# Designing a minibinder against a Catellatospora DUF4265 protein

A phenylalanine on a strand of the target, a DUF4265 domain-containing protein from Catellatospora, offered an aromatic ring amid largely polar neighbours. A 70-residue helical minibinder was modelled against this surface. All structures here were computed, and every effect on binding comes from a calculation rather than an experiment.

Target sequence: MFELDEDPNRIALAYREEDGQVFREIVAARRLPGGLIELLSSPGLVMGCAEGDVIILEGMGFQVVRRGPNLCVQAYADPQFTDEVIDRFTAAFAGIGGRVDAPEHRQFVVVTVAADAGTGAVEAIMEELAAGVPGLEWQFGNAAH

Starting binder sequence: MTDEEVIAAGKKFEDALDNKEPLEVVKALHKEAMKEFSKKDPSMDGNPELQGVLVRLFMKYKRFMKEQAQ

Modelled complex:
Amino acid sequence: MFELDEDPNRIALAYREEDGQVFREIVAARRLPGGLIELLSSPGLVMGCAEGDVIILEGMGFQVVRRGPNLCVQAYADPQFTDEVIDRFTAAFAGIGGRVDAPEHRQFVVVTVAADAGTGAVEAIMEELAAGVPGLEWQFGNAAH
Amino acid sequence: MTDEEVIAAGKKFEDALDNKEPLEVVKALHKEAMKEFSKKDPSMDGNPELQGVLVRLFMKYKRFMKEQAQ
């Protein structure tokens, strides 16, 4: 543990700024020489990156200096995801090797999948899931369509 | 300020969103709640429990504001 709860395997990335207030998401990461940071998980809130990307911090944001091999999907439900729905995400993405992560509070789900699977395959899966989950909102976190 | 007080401010805001209160009331409560939540989110370590509440509030507020614009 760093002196003030600094962990070499975690970083805080800003995902929102409102009225001079900055809100940050903690993301698993590995620090590399030269100020480089490799993401070890895909964020649920931060846009523009995914697991496996190498970034450098700039001001309150970051720059991706090397894109990794993954796409990520960020999904939101109201009031929260149930374990049943998370299990459906897990089953649906298993066939293309996607990994589903959800924090204990269940406010979002993140899916990390190899970019080689293609956005079309991911879109098809998400459309099927959205049909069964009222109020589901989702987006790619790091891919241009 | 205690976690309980921040949660109470968040609940007041959430109730206003759920009840579809007037825009000016919702905006005032949003500003108040975000101020209190920001005190609990220091730059290096967010509170995971409170982060869940905050995410829910952001999503509800986003939906409310989208409905107001339509």

The ring belonged to target Phe23, and binder Met34, Ser38, Leu54 and Phe58 gathered around it. Binder His30 and Ser38 hydrogen-bonded to target Glu18 and Gln21, respectively, while binder Arg63 formed a salt bridge with target Glu137. Each variant carried replacements in the binder and was compared with the baseline, the best design up to that point.

## 1. Leu54 to Met

Leu54, in helix 3, rested against target Phe23. With Met in its place, predicted binding was unchanged, and the baseline stayed. Met kept the ring contact, suggesting that either aliphatic side chain could serve. Binder Pro42 and Ser43 also picked up contacts with target Arg24 and Ile26, to no net benefit.

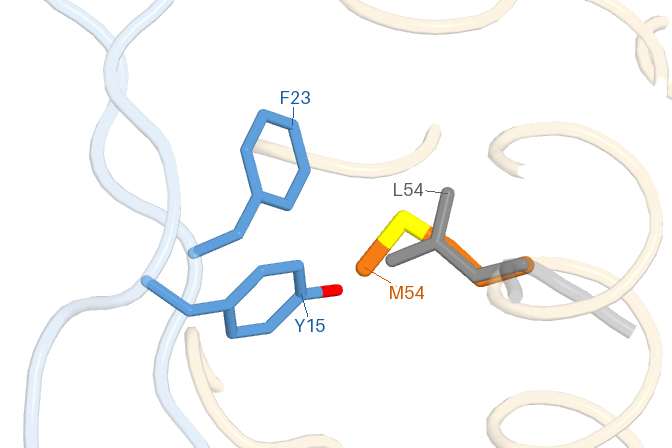
Leu54 to Met beside target Tyr15 and Phe23, with the old side chain gray, the new one orange and target residues blue. These views use one predicted model apiece and draw its polar contacts as dashes; the text goes by what most predictions agree on, which may be fewer bonds.

## 2. Arg56 to Lys

Arg56, also in helix 3, grazed target Pro79 and Gln107. The calculation had no real preference between Arg and Lys, so Arg remained. Lys still brushed target Gln107 and preserved the positive charge, probably leaving this peripheral position much as it was.

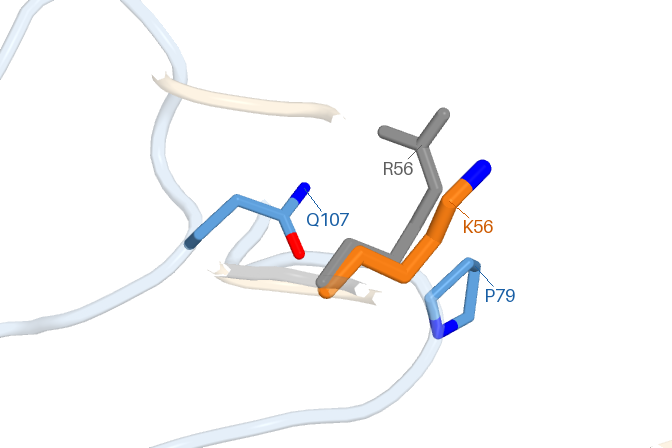
Arg56 to Lys near target Pro79 and Gln107.

## 3. Val6 to Thr

Val6 lay in helix 1, without lasting contact with the target. The Thr variant was predicted to bind more tightly and became the baseline. Thr made no steady contact either, so the interface did not explain the gain.

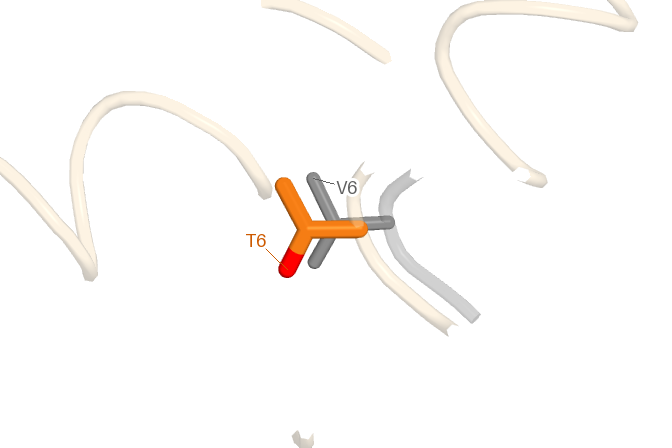
Val6 to Thr, with no target residue close enough to draw.

## 4. Asp41 to Asn and Leu54 to Met

Asp41, in the loop between helices 2 and 3, had no steady partner, while Leu54 touched target Phe23. Together the replacements were predicted to weaken binding and were dropped. Asn hydrogen-bonded to the backbone of target Arg24 and Met kept the ring contact, but binder Gln51 lost a hydrogen bond to target His105. Met54 alone had been neutral on the earlier baseline, which casts suspicion on Asn41 or the combination.

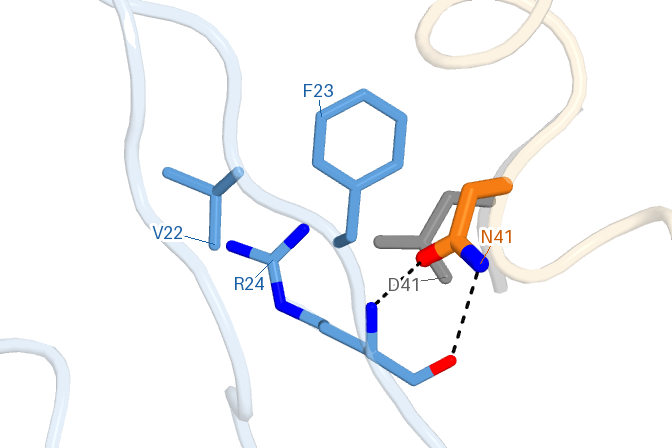
Asp41 to Asn near target Val22, Phe23 and Arg24.

## 5. Phe37 to Leu

Phe37, in helix 2, made only glancing contact with target Phe23. Leu reduced predicted binding and was not kept. It had no steady target contact, and although binder Val55 gained target Phe108, the hydrogen bonds from binder His30 and Gln51 disappeared. The larger ring may have supported the surrounding interface indirectly.

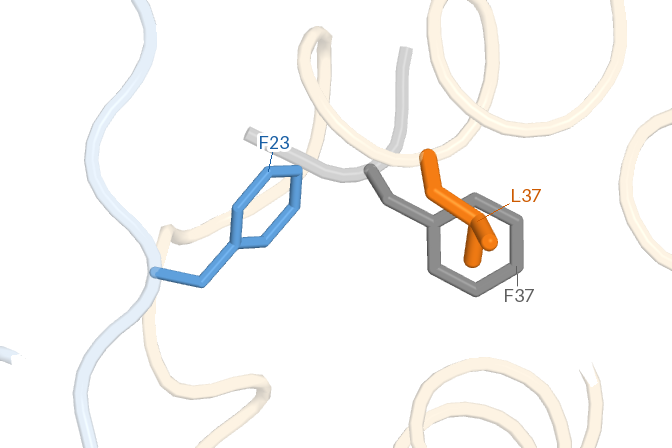
Phe37 to Leu beside target Phe23.

## 6. Asp41 to Glu and Lys60 to Arg

Asp41 had no regular partner, and Lys60 in helix 3 just reached target Asp78. Predicted binding stayed about level, and the baseline stood. Both replacements conserved charge, and neither added a contact. The His30 and Gln51 hydrogen bonds vanished here too, so their loss need not bring a penalty.

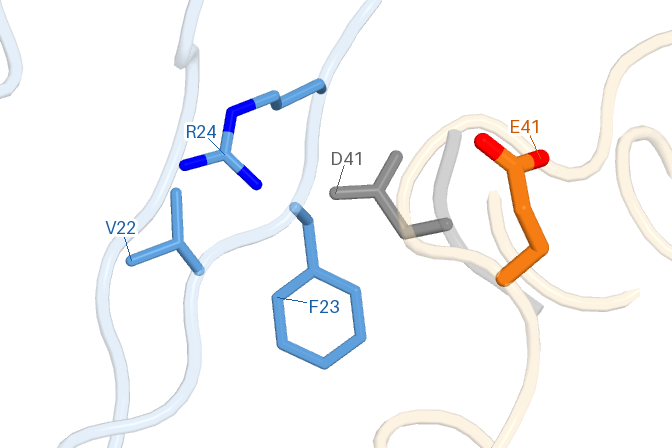
Asp41 to Glu near target Val22, Phe23 and Arg24.

## 7. Asp45 to Thr and Leu54 to Phe

Loop residue Asp45 formed a salt bridge with target Arg10 and lay against target Ile26, while Leu54 met target Phe23. The calculation disfavored this pair, which was discarded. Thr lost the aspartate's contacts. Phe54 still touched target Phe23, but binder Phe58 no longer did, and Ser38 lost its bond to target Gln21. Either the missing charge or crowding around the ring could have been responsible.

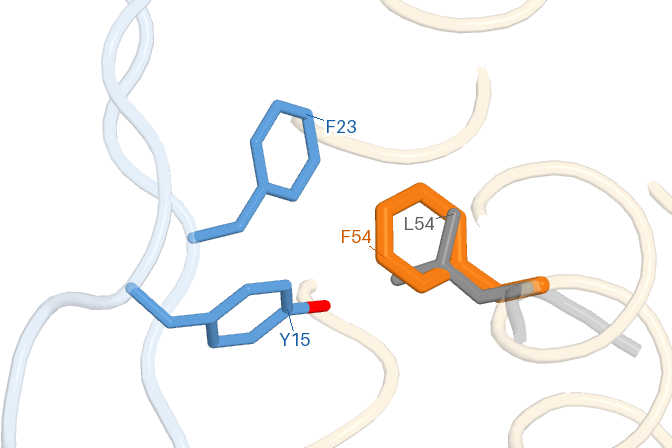
Leu54 to Phe beside target Tyr15 and Phe23.

## 8. Phe37 to Ala

Phe37, at the fringe of target Phe23, was next cut back to a methyl side chain. The variant was predicted to bind more weakly, and Phe stayed. Ala made no steady contact, binder Leu54 slipped off target Phe23, and His30 traded target Glu18 for Arg16. As with Leu, the result suggested that bulk here helped position neighbouring side chains.

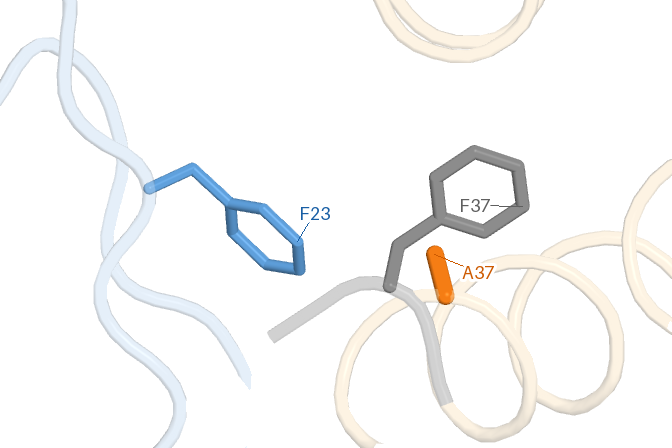
Phe37 to Ala beside target Phe23.

## 9. Pro48 to Leu

Pro48, early in helix 3, sat against target Glu104. Leu made little difference to predicted binding and was not adopted. It only skimmed target Glu104 and His105. Binder Phe37 and Met44 gained packing with target Phe23 and Ala12, respectively, while Asp45 lost its salt bridge, so gains and losses may have cancelled.

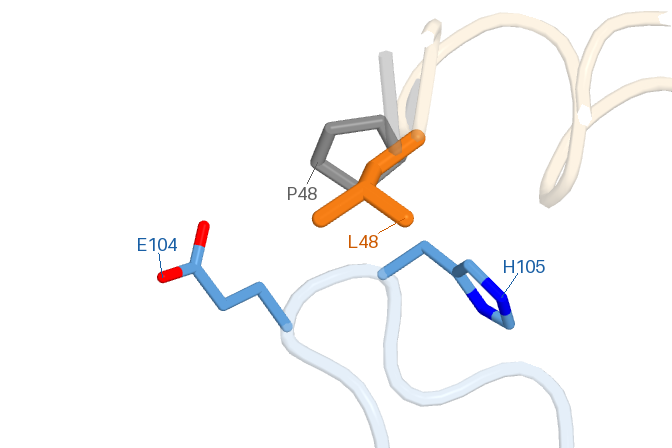
Pro48 to Leu near target Glu104 and His105.

## 10. Phe58 to Asp and Arg63 to Tyr

In helix 3, Phe58 contacted target Tyr15, Arg16, Glu18 and Phe23, and Arg63 paired with target Glu137. Predicted binding fell with these replacements, and neither was retained. Asp formed a salt bridge with target Arg16 but gave up the ring's other partners, while Tyr merely leaned on target Glu137. The new ion pair apparently could not make up for the lost nonpolar packing and the original salt bridge.

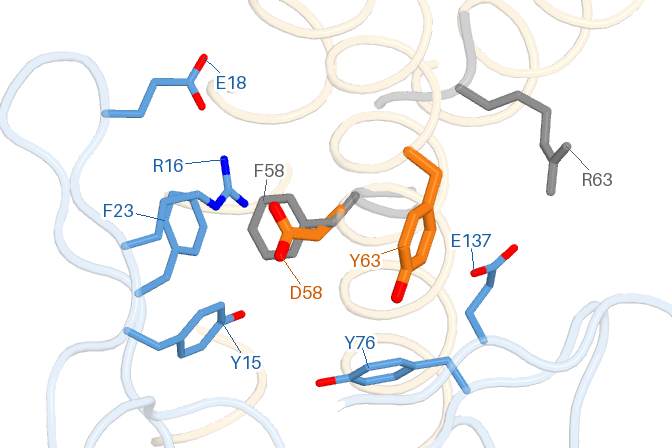
Phe58 to Asp and Arg63 to Tyr among target Tyr15, Arg16, Glu18, Phe23, Tyr76 and Glu137.

## 11. Gly52 to Phe and Arg56 to Phe

Gly52 in helix 3 lightly touched target His105 and Gln107, and Arg56, a turn away, grazed target Asp78, Pro79 and Gln107. The calculation strongly disfavored the variant, leaving the baseline in place. It could not be positioned reliably on the target, so no new contacts could be read. A ring in place of glycine might have obstructed the helix's approach, but the replacements were not separated.

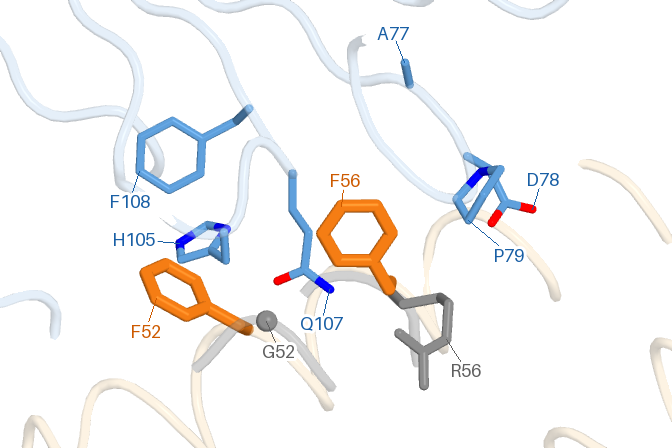
Gly52 to Phe and Arg56 to Phe near target Ala77, Asp78, Pro79, His105, Gln107 and Phe108.

## 12. Lys31 to Gly and Arg56 to Glu

Lys31 in helix 2 brushed target Asp19, and Arg56 lay at the edge of the loop bearing target Asp78. This variant was predicted to bind more weakly and was set aside. Gly made no steady contact, Glu brought negative charge close to target Asp78, and binder Gln51 left target His105. Repulsion would fit the earlier tolerance of Lys56, though glycine could also have loosened helix 2.

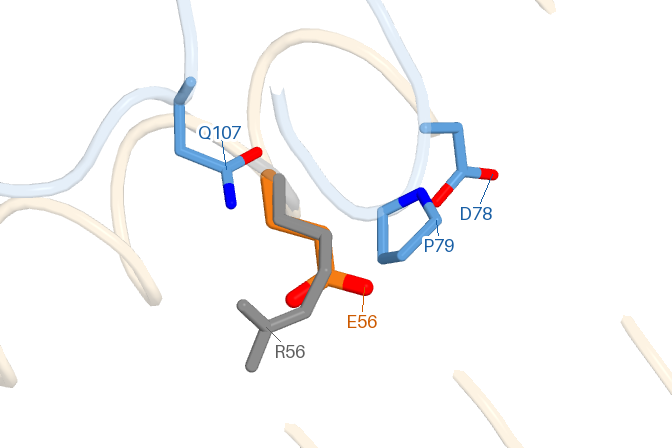
Arg56 to Glu near target Asp78, Pro79 and Gln107.

## 13. Phe58 to Arg and Arg63 to His

Phe58 spanned the patch between target Tyr15 and Phe23, while Arg63 held its salt bridge. Predicted binding was reduced, so both were retained. Arg58 lay against target Arg16, bringing like charges together, and His63 offered target Glu137 only a hydrogen bond. A new salt bridge from binder Lys62 to that glutamate evidently did not compensate. Either charge at 58 had now fared poorly, but always alongside the loss of Arg63.

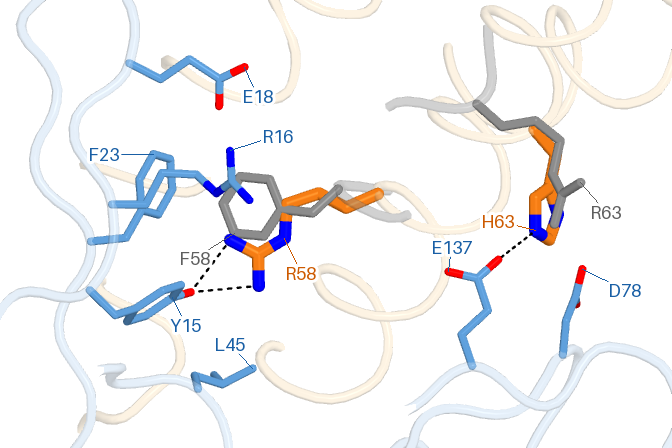
Phe58 to Arg and Arg63 to His among target Tyr15, Arg16, Glu18, Phe23, Leu45, Asp78 and Glu137.

## 14. Pro42 to Tyr and Phe58 to Leu

Loop residue Pro42 had no steady target contact in the baseline, whereas Phe58 lay across target Tyr15, Arg16, Glu18 and Phe23. The variant was predicted to bind far more tightly and became the new baseline.

The binder shifted its pose. The Tyr42 backbone hydrogen-bonded to the backbone of target Arg24 and Ile26, as a strand does along a sheet edge. Tyr42 also nestled against target Glu25, Leu45 and Phe108 and hydrogen-bonded to His105, which binder Gln51 released. Nearby, binder Asp41 reached target Ile26, and Met44 met target Pro103 and Phe108. Leu58 retained only target Arg16, and binder Leu54 left target Phe23.

Tyrosine suits such a mixed site, with a ring for nonpolar surface and a hydroxyl for a polar rim. Unlike proline, it also has a backbone NH to donate. The anchored loop seems the likeliest source of the gain, though the smaller Leu58 may have enabled the shift.

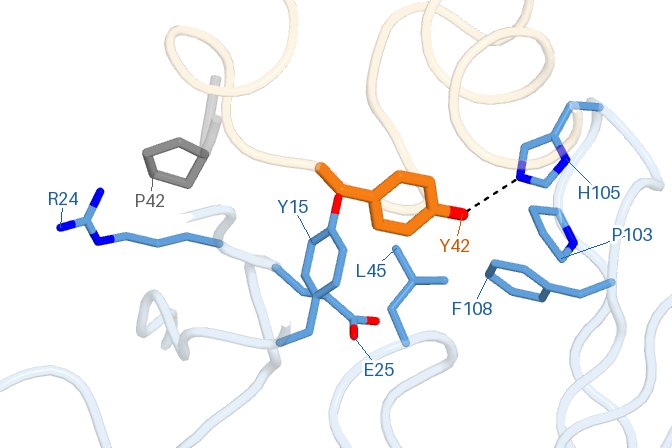
Pro42 to Tyr, with the old binder laid onto the new pose, among target Tyr15, Arg24, Glu25, Leu45, Pro103, His105 and Phe108.

## 15. Val25 to Lys and Gln51 to Met

Val25 in helix 2 had no lasting target contact, and Gln51 in helix 3 now only grazed target His105. Predicted binding dropped sharply, and the pair was rejected. Lys made no steady contact, but Met settled against target Leu45 and Phe108, both partners of binder Tyr42. The tyrosine lost target Glu25 and His105, and binder His30 lost its hydrogen bond. Met may have competed for the space Tyr42 needed.

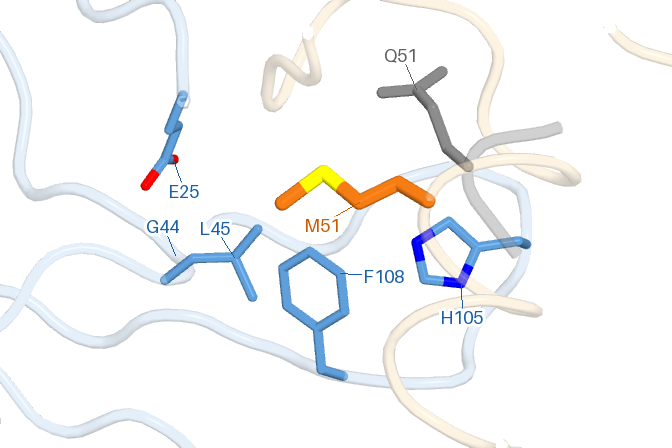
Gln51 to Met near target Glu25, Gly44, Leu45, His105 and Phe108.

## 16. Ala9 to Lys and Val25 to Lys

Neither Ala9 in helix 1 nor Val25 engaged the target. Lysine at both positions improved predicted binding, and this variant became the baseline. Neither lysine made a steady contact, so any explanation, such as added positive charge suiting an acidic target, remains tentative. The tolerance of Lys25 here pointed toward Met51 as the problem in the preceding variant.

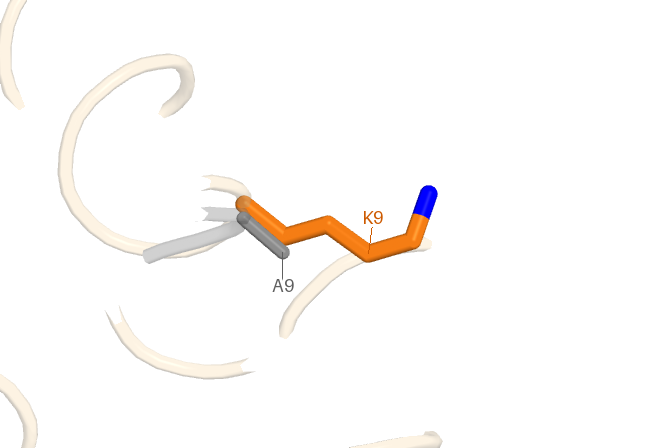
Ala9 to Lys, with no target residue near enough to draw.

## 17. Lys60 to Arg

Lys60 was in marginal contact with target Asp78. Arg left predicted binding essentially unchanged, and Lys was kept. Arg formed a salt bridge with that aspartate and binder Met34 gained target Arg16, but His30 lost target Glu18. The exchange may simply have balanced out.

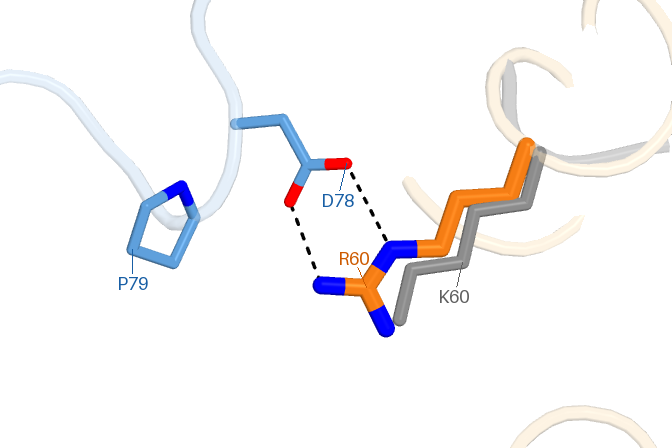
Lys60 to Arg near target Asp78 and Pro79.

## What the target wants from a binder

The best design was variant 16, carrying Val6 to Thr, Ala9 to Lys, Val25 to Lys, Pro42 to Tyr and Phe58 to Leu. It was predicted to bind far more tightly than the starting binder, with a confidently modelled interface.

Final binder sequence: MTDEETIAKGKKFEDALDNKEPLEKVKALHKEAMKEFSKKDYSMDGNPELQGVLVRLLMKYKRFMKEQAQ

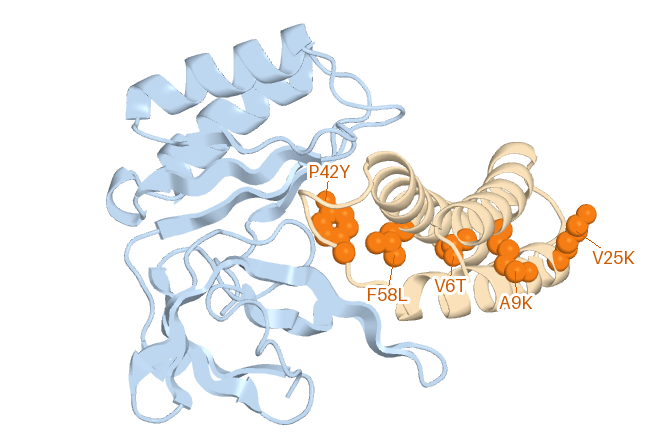
The final complex, with the target pale blue, the binder pale orange and side chains that differ from the start as orange spheres.

The predictions favored a binder loop paired with the target strand at Arg24 and Ile26. Tyrosine at binder position 42, introduced together with Leu58, covered target Leu45 and Phe108 and bonded to His105. Nonpolar Met44 extended the patch to target Pro103 and Val110, and Val55 also met target Phe108.

Around target Phe23, the favored design had nonpolar Met34, a small polar Ser38 bonded to target Gln21, and bulky Phe37 in support. Binder Met59 lay against target Tyr76, and Arg63 formed salt bridges with target Asp78 and Glu137, an acidic edge suited to positive side chains. Polar replacements away from the interface also helped in the calculation, for reasons the contacts did not reveal.

The predictions argued against shrinking binder Phe37. With less certainty, because these replacements came in pairs, they also disfavored Met at 51 beside the tyrosine, rings at 52 and 56, an acid at 56, and charge at 58 combined with the loss of Arg63.